The target is an RNA-binding protein from a Lachnospiraceae bacterium.

Target sequence: MKGEFAGSVSGHDKGRIYVIIEEHEDSVMLCDGKHRTLDRLKKKNRKHVQIVKRHIFNEVIIEKLSGGEEVTDEEIKRAIRLYCRERGNDSILKGDRTGSN

Starting antibody Fv, numbered sequentially along each chain: VH: QVQLVQSGAEVKKPGASVKVSCKASGYDLLDDVMNWVRQAPGQGLEWMGWIAALYDIANYAQKVQGRVTMTADTSTSTAYMDLRSLRSDDTAVYYCARLNFYFDEDDDDDMDVWGQGTTVTVSS VL: DIVMTQTPLSLSVTPGQPASISCKSSQSLEDFVFQMRLYWYLQKPGQPPQLLIYEASNRYSGVPDRFSGSGSGTDFTLKISRVEAEDVGIYYCMQAVQRPLTFGQGTKVEIK

Modelled complex:
Amino acid sequence: MKGEFAGSVSGHDKGRIYVIIEEHEDSVMLCDGKHRTLDRLKKKNRKHVQIVKRHIFNEVIIEKLSGGEEVTDEEIKRAIRLYCRERGNDSILKGDRTGSN
Amino acid sequence: QVQLVQSGAEVKKPGASVKVSCKASGYDLLDDVMNWVRQAPGQGLEWMGWIAALYDIANYAQKVQGRVTMTADTSTSTAYMDLRSLRSDDTAVYYCARLNFYFDEDDDDDMDVWGQGTTVTVSS
Amino acid sequence: DIVMTQTPLSLSVTPGQPASISCKSSQSLEDFVFQMRLYWYLQKPGQPPQLLIYEASNRYSGVPDRFSGSGSGTDFTLKISRVEAEDVGIYYCMQAVQRPLTFGQGTKVEIK
């Protein structure tokens, strides 16, 4: 849950993609590395986001957040940008790596 | 200012290979995906694939799968598209492009940028 | 693959008159956050394509307001309220909701 991508489905920021920094029972604390930086998280109700469960472009962020390592706004911005280029297709993970075969 | 500058025109025979370069300036190749799009003479645009240099991941269009390799050299800020086993219907202008589909009006880094194109002619 | 169908494929326009281009997709272009992943490009003679409209209806930076996009789901339209000489070229719609990215056939716009 921490480090997963979340898309806003309501409000003035509908369609915007974030990374989940903190998870609470009814809400999530969000960062996109530009409008909502790590020092100015956005709170949204869980009902108002769609969560992307697994993606290669946020694996490092998930690992850092679970391990207590610092993440930067630049890392979050980059992860969101790369995810947005992929267009929501989860099948692109390990099978398409140029050096993995 | 973001720029993509491609290598010069190539003339090749059927069965040969071509490697087109795309030098990026004004941003870090690790920060985005590089797409490749081609256009045969008098025809429309055809997406060939993309590479995410940060993760060394590429995705290729089915029509060129098995004949194309996309790579990036971050030390020279250059992306490459290598197309093998050339056929006459591979004659086209080849573009590299930074296709940004998430535009944030408050973010000057969100740009759609294309290279100038590289003409590849495959003839006997 | 998502098939993108443009009509008309060719359009001759008197300067100052409006133009309208249709783009239809074989399936919905709505993404998981309800945004339309439909984009319009202009390729002027001898140039690479340039983005005009993103997410069906938003003008890209520097694009004149005589260009407007509309539509949702599978049906989209690009309108030019008054065609100028600099608008000559081939217009493409493109979807970015899934791979492979696919383009329409193109609509050639000429001045008459």

None of these binders has been made or tested; all structures and binding effects are predictions.

The first trial combines VH L54D and N100D with VL V33Y and Y39V. VH Leu54 rests on target Arg78 and Leu82, and VH Asn100 hydrogen-bonds to target Arg85. VL Val33 lies against target Gly7 and Gly15, while VL Tyr39 has no lasting contact. The variant's predicted hold on the target is far weaker. No reliable pose emerges, so no single replacement can be blamed.

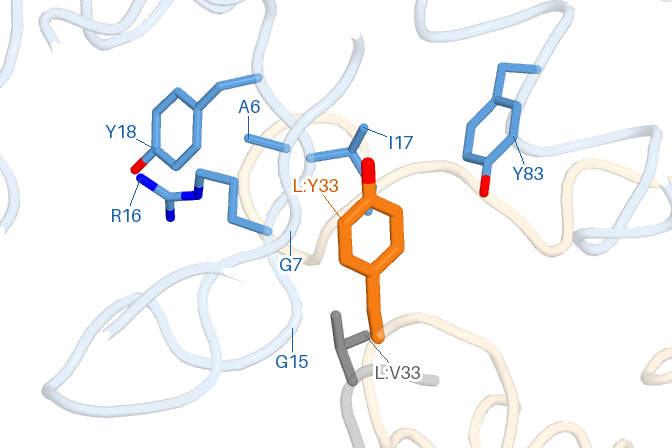
VL V33Y overlaid on the earlier pose near target Gly7 and Gly15, with the old side chain gray, the new one orange and the target blue. These views use one predicted model apiece and draw its polar contacts as dashes; a bond that most other predictions lack is treated as absent in the text.

The second trial pairs VH V33D with VL R99T. The valine touches target Arg85, and the arginine target Asn89 and Ile92. The modelled bond is much weaker than the starting design's. The pose is uncertain; burying a carboxylate in place of valine may be costly.

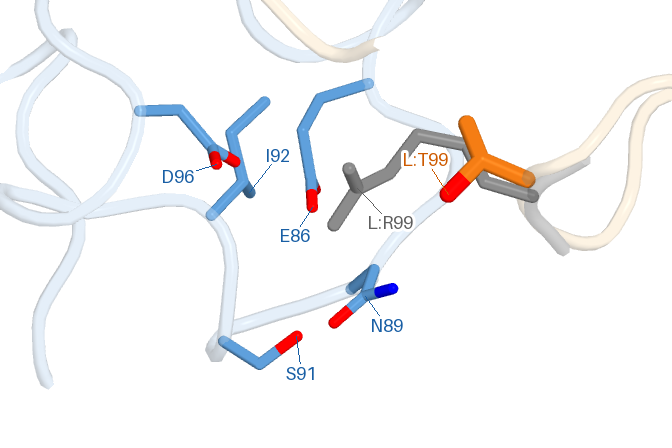
VL R99T overlaid on the earlier pose near target Glu86, Asn89 and Ile92.

The third trial makes VH L30R and V33L. Leu30 grazes target Arg78 and Leu82, and Val33 touches target Arg85. We'd expect stronger binding than at the start, and both replacements carry forward. VH Arg30 stays peripheral, but Leu33 now also reaches target Phe57, Leu82 and Glu86, and VL Arg99 gains a salt bridge to Glu86. Leucine probably fills this partly hydrophobic patch better.

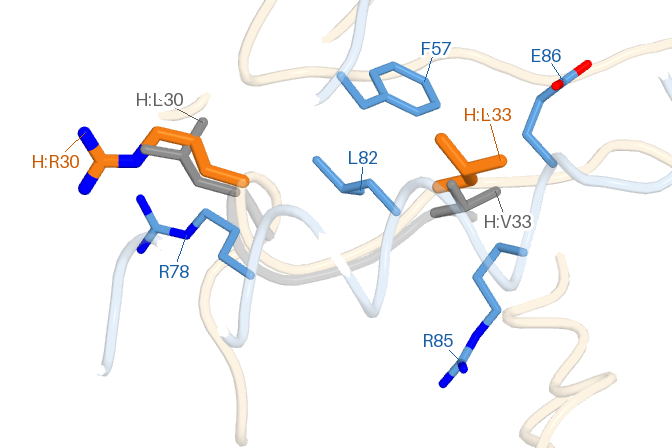
VH V33L and L30R with target Phe57, Arg78, Leu82, Arg85 and Glu86.

The fourth trial makes VH L29I and I57V with VL Q35R and V97L. VH Leu29 has no stable contact, and VH Ile57 touches target Ile56 and Arg97. VL Gln35 touches target Gly15 and hydrogen-bonds to Arg87, while VL Val97 skims the target's Arg87–Asn89 loop. The set is predicted to enhance affinity and is kept. VL Arg35 hydrogen-bonds to the Gly15 backbone, and VH Asp106 gains a salt bridge to target Arg16, although VH Asp107 loses one to target Arg81. The other new side chains contribute little contact, and credit cannot be divided.

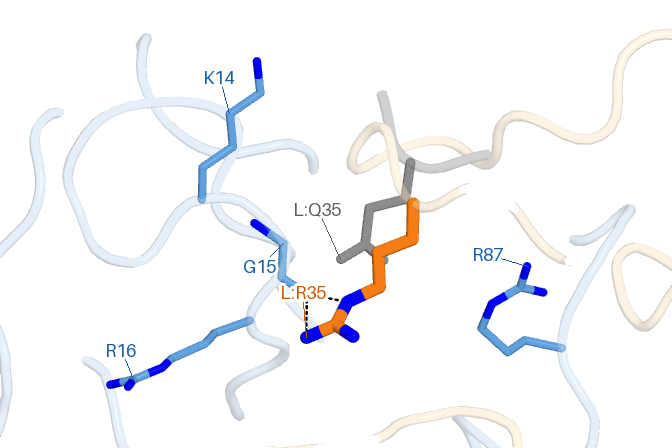
VL Q35R with target Lys14, Gly15, Arg16 and Arg87.

The fifth trial makes VH L99V and F101L. Both original residues meet target Arg85, Leu99 by a backbone hydrogen bond and Phe101 by packing. With these replacements, the modelled hold loosens sharply. No dependable pose results; smaller side chains may support the CDR-H3 loop less well.

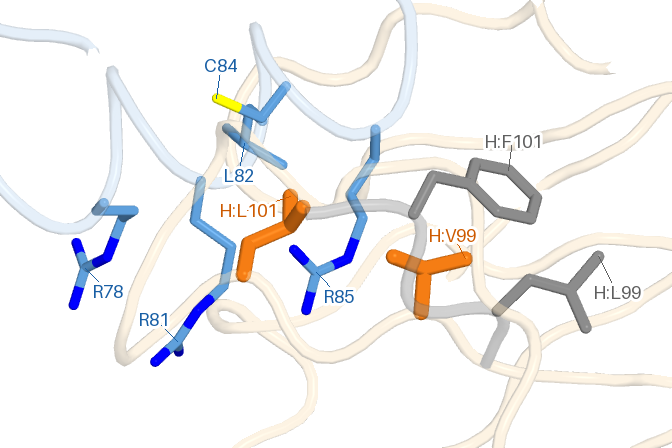
VH F101L and L99V overlaid on the earlier pose near target Cys84 and Arg85.

The sixth trial makes VH D31W and D32E. Asp31 forms a salt bridge with target Arg78, and Asp32 with target Arg85. The pair yields a binder predicted to be looser than the best design so far. Trp31 only packs against Arg78, and although Glu32 pairs with both target Arg81 and Arg85, the pose shifts and VL Asp31 loses its salt bridge to target Arg87. A new ion pair apparently does not repay these losses.

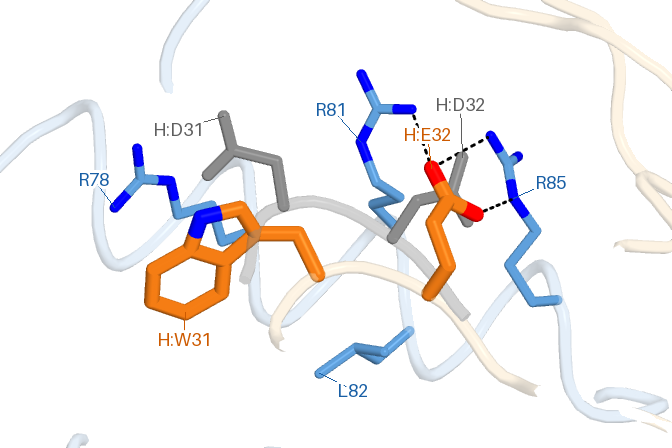
VH D32E and D31W with target Arg78, Arg81 and Arg85.

The seventh trial makes VH Y55F and Y102K. Tyr55 lies on target Phe57 and Leu82, and Tyr102 on target Ile17 and Cys84; they hydrogen-bond to the backbones of Phe57 and Ile17, respectively. The variant's computed hold is weaker. Phe55 keeps its packing but has no hydroxyl, Lys102 only brushes target Arg85, and VH Asn100 loses Arg85. Lysine is probably unwelcome beside that positive charge.

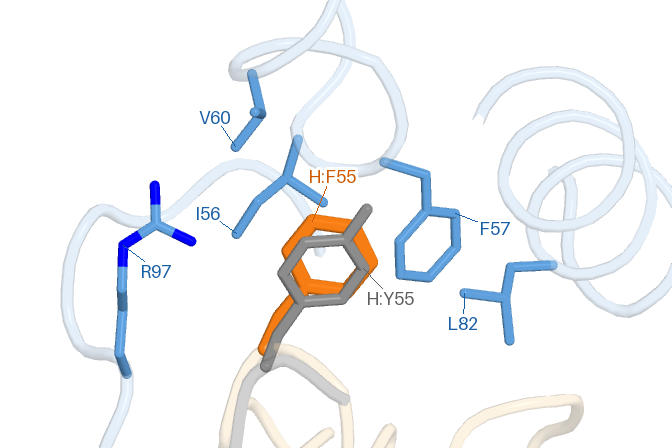
VH Y55F with target Ile56, Phe57 and Leu82.

The eighth trial pairs VH L33F with the reversion VL L97V. VH Leu33 sits among target Phe57, Leu82, Arg85 and Glu86, and VL Leu97 grazes target Arg87 and Gly88. The predicted bond is far weaker than in the best design so far. Phe33 keeps the same neighbours, but VH Trp50 loses Phe57, and VL Phe32 loses target Gly7 and its hydrogen bond to Gln50. The ring may crowd the site.

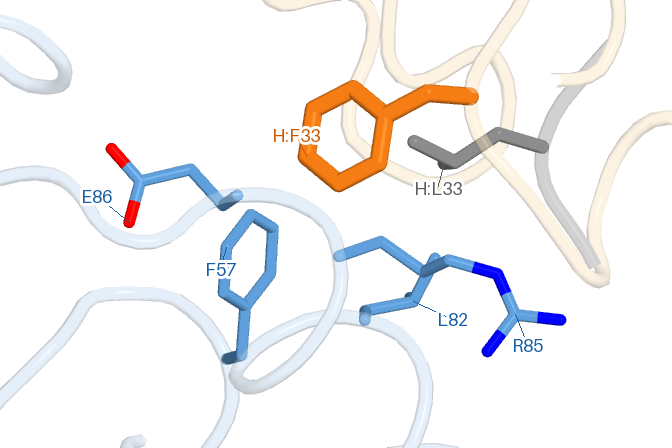
VH L33F with target Phe57, Leu82, Arg85 and Glu86.

The ninth trial makes VH L99D and D106G. Leu99's backbone hydrogen-bonds to target Arg85, while Asp106 pairs with target Arg16 and touches His35. We'd expect much weaker binding. The pose is unresolved; removing a hydrophobic side chain and adding flexible glycine could unsettle CDR-H3.

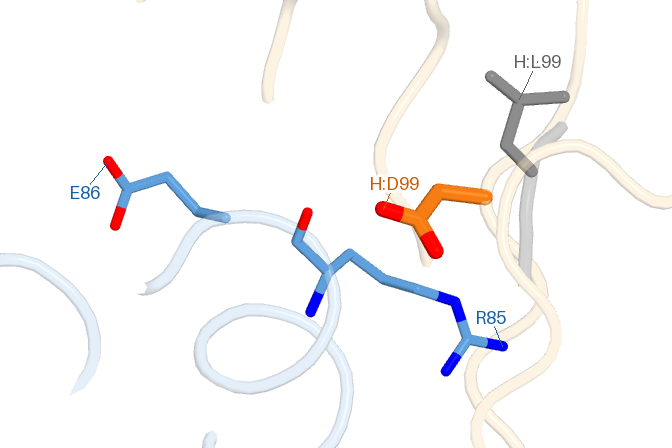
VH L99D overlaid on the earlier pose near target Arg85 and Glu86.

The tenth trial makes VH W50D and D109E. Trp50 covers target Phe57 and Glu86, and Asp109 just reaches target Arg81. The pair is predicted to reduce affinity. Glu109 gains a salt bridge to Arg81, but Asp50 puts a negative charge near Glu86, and VH Leu33 loses target Phe57 and Leu82. Repulsion and lost packing likely outweigh the gain.

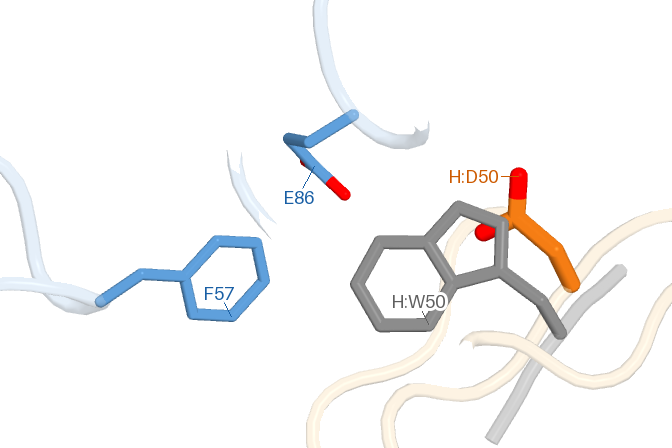
VH W50D with target Phe57 and Glu86.

The eleventh trial pairs VH Y102D with VL R37Q. The tyrosine contacts target Ile17 and Cys84; the arginine hydrogen-bonds to the Cys84 backbone but sits near the like charge of target Arg87. With both present, the hold is predicted to tighten, and they carry forward. VH Asp102 still touches Cys84 and forms a salt bridge with target Arg85, while neutral VL Gln37 only skims Arg87. VH Phe101 and the VL Ala96 backbone now engage Arg87, though salt bridges to it and to target Arg16 are lost. Better charge matching is a plausible cause, consistent with the earlier result for lysine at VH 102.

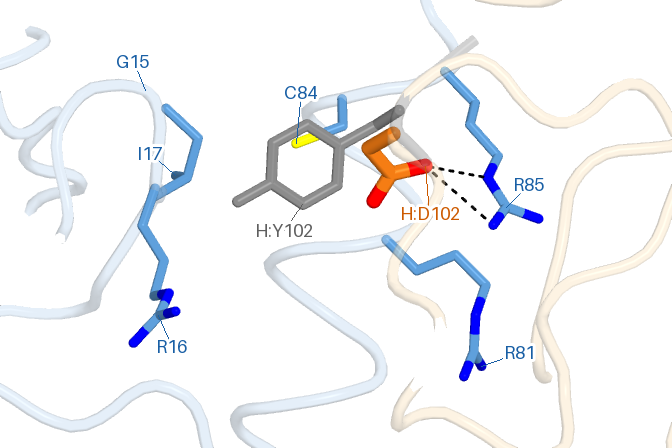
VH Y102D with target Ile17, Cys84 and Arg85.

The twelfth trial makes VH D32S and L33F. Asp32 touches target Arg81 and pairs with Arg85, and Leu33 contacts target Leu82, Arg85 and Glu86. These yield a far looser predicted binder. No trustworthy pose is found, but serine cannot keep the salt bridge, and phenylalanine may again be too bulky.

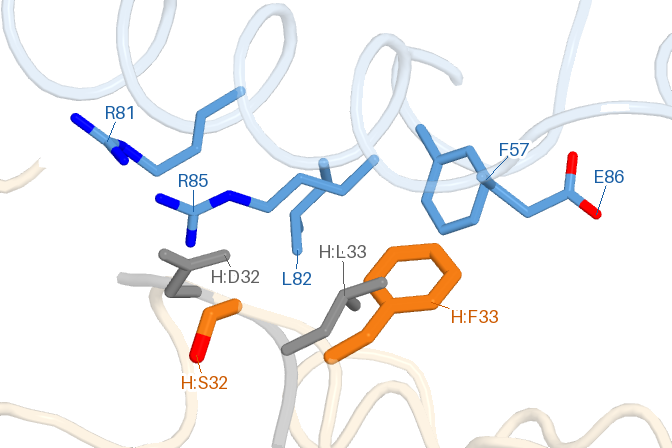
VH L33F and D32S with target Arg81, Leu82, Arg85 and Glu86.

The thirteenth trial makes VH L33S, Y55V and D106P with VL F32L. VH Leu33 and Tyr55 share target Leu82, VH Asp106 touches target His35, and VL Phe32 nestles among target Gly7, Ile17, Gln50, Val52 and Ile92. The variant's modelled hold is far weaker. Its pose is unclear; shrinking three packing side chains probably leaves gaps, and proline may distort the loop.

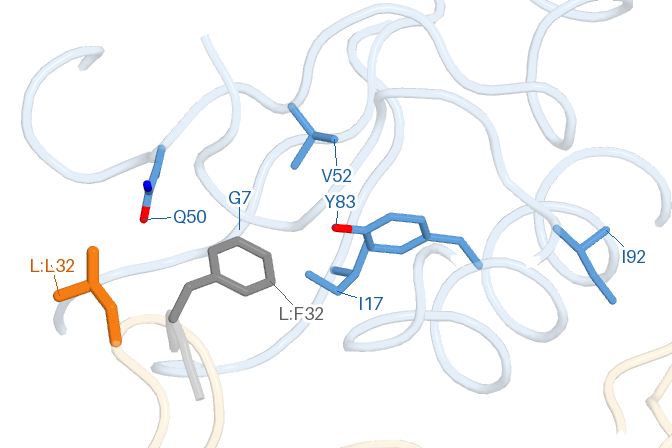
VL F32L with target Gly7, Ile17, Gln50, Val52 and Ile92.

The fourteenth trial makes VH D31H and D32F, replacing the salt-bridge partners of target Arg78 and Arg85. The computed bond is much weaker than in the best design so far. No convincing pose appears, plausibly because neither ring offsets the arginines' charge.

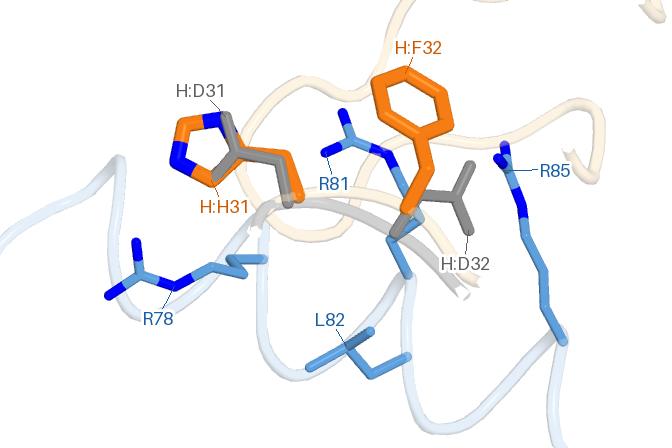
VH D31H and D32F overlaid on the earlier pose near target Arg78, Arg81 and Arg85.

The fifteenth trial makes VH Y55W, R98Y, F101Y and D107L. Tyr55 touches target Phe57 and Leu82, and Arg98 sits near target Arg81 and Arg85. Phe101 rests on target Arg85 and Arg87, and Asp107 bridges target Lys34 and Arg81. We'd expect far weaker binding. Trp55 keeps its packing, Tyr98 makes no lasting contact and Tyr101 adds hydrogen bonds, but Leu107 merely touches Lys34. The lost salt bridges may matter, though the contacts do not fully explain so large a drop.

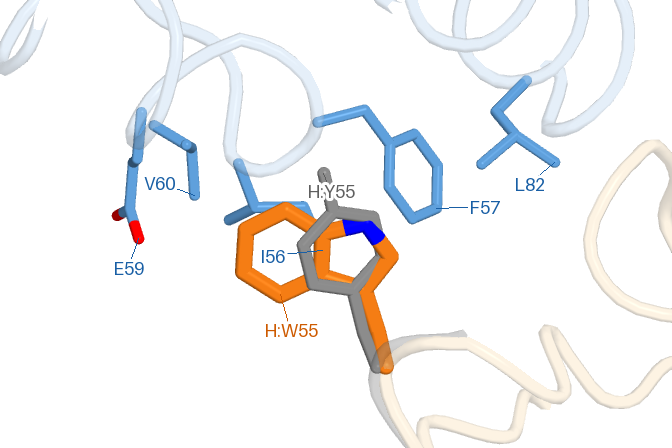
VH Y55W with target Ile56, Phe57 and Leu82.

The sixteenth trial makes VH D32S and N100S. Both original residues grip target Arg85, by a salt bridge and a hydrogen bond respectively. The pair is predicted to reduce affinity greatly. No pose is well supported; the serines may be too short to hold Arg85.

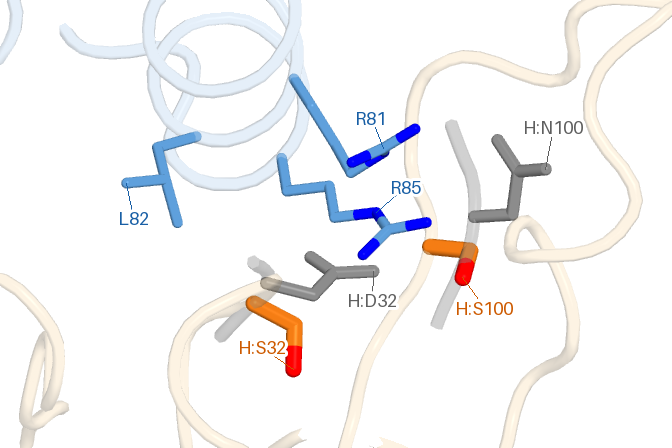
VH D32S and N100S with target Arg81, Leu82 and Arg85.

The seventeenth trial makes VH D31E and F101T. Asp31 pairs with target Arg78 and hydrogen-bonds through its backbone to Arg81, while Phe101 lies on target Arg85 and Arg87. With these replacements, the predicted hold loosens markedly. Glu31 keeps the charge but loses both bonds, and Thr101 hydrogen-bonds to Arg87 but gives up the ring's packing. Length and shape seem to matter alongside charge.

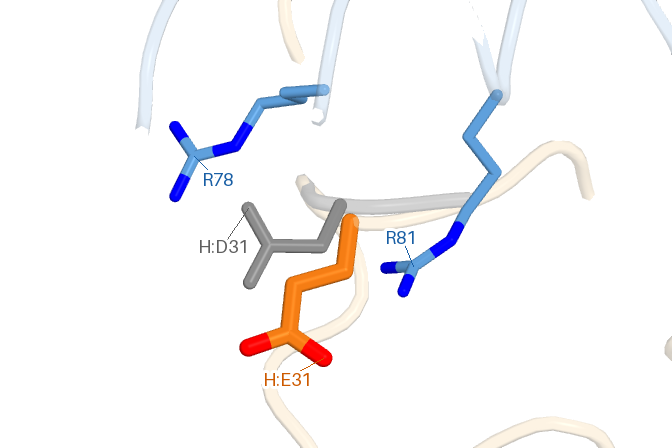
VH D31E with target Arg78 and Arg81.

The best design overall comes from the eleventh trial and carries VH L29I, L30R, V33L, I57V and Y102D with VL Q35R, R37Q and V97L. Its modelled interface is confident, and it is predicted to bind far better than the start.

Final sequence: VH: QVQLVQSGAEVKKPGASVKVSCKASGYDIRDDLMNWVRQAPGQGLEWMGWIAALYDVANYAQKVQGRVTMTADTSTSTAYMDLRSLRSDDTAVYYCARLNFDFDEDDDDDMDVWGQGTTVTVSS VL: DIVMTQTPLSLSVTPGQPASISCKSSQSLEDFVFRMQLYWYLQKPGQPPQLLIYEASNRYSGVPDRFSGSGSGTDFTLKISRVEAEDVGIYYCMQALQRPLTFGQGTKVEIK

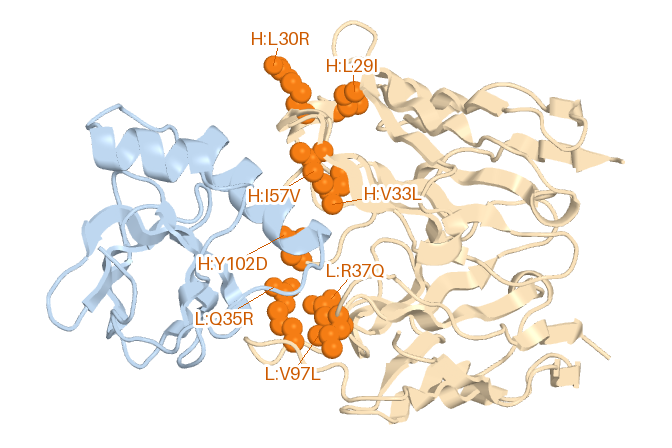
The final complex, with the target pale blue, the binder pale orange and the changed side chains as orange spheres.

Every trial combines replacements, so preferences at single positions are inferences. The predictions favor aspartates facing the target's basic surface: VH 31 at Arg78, VH 32 and 102 at Arg85, and VH 104, 107 and 109 at Lys34 and Arg81. Target Arg85 is the hub, also held by VH Asn100 and Phe101. Beside it, the target's Phe57, Leu82 and Glu86 patch suits leucine at VH 33, flanked by Trp50 and Tyr55. On VL, the predictions favor Phe32 against target Ile17 and Val52, Arg35 at the Gly15 backbone, Arg99 opposite Glu86, and a neutral residue at 37 near Arg87.

They argue against lysine at VH 102, an acid at VH 50 near target Glu86, and a ring or small polar residue at VH 33. They also disfavor shrinking the interface aromatics, changing VH Leu99, or replacing VH Asp31 and Asp32, even with glutamate.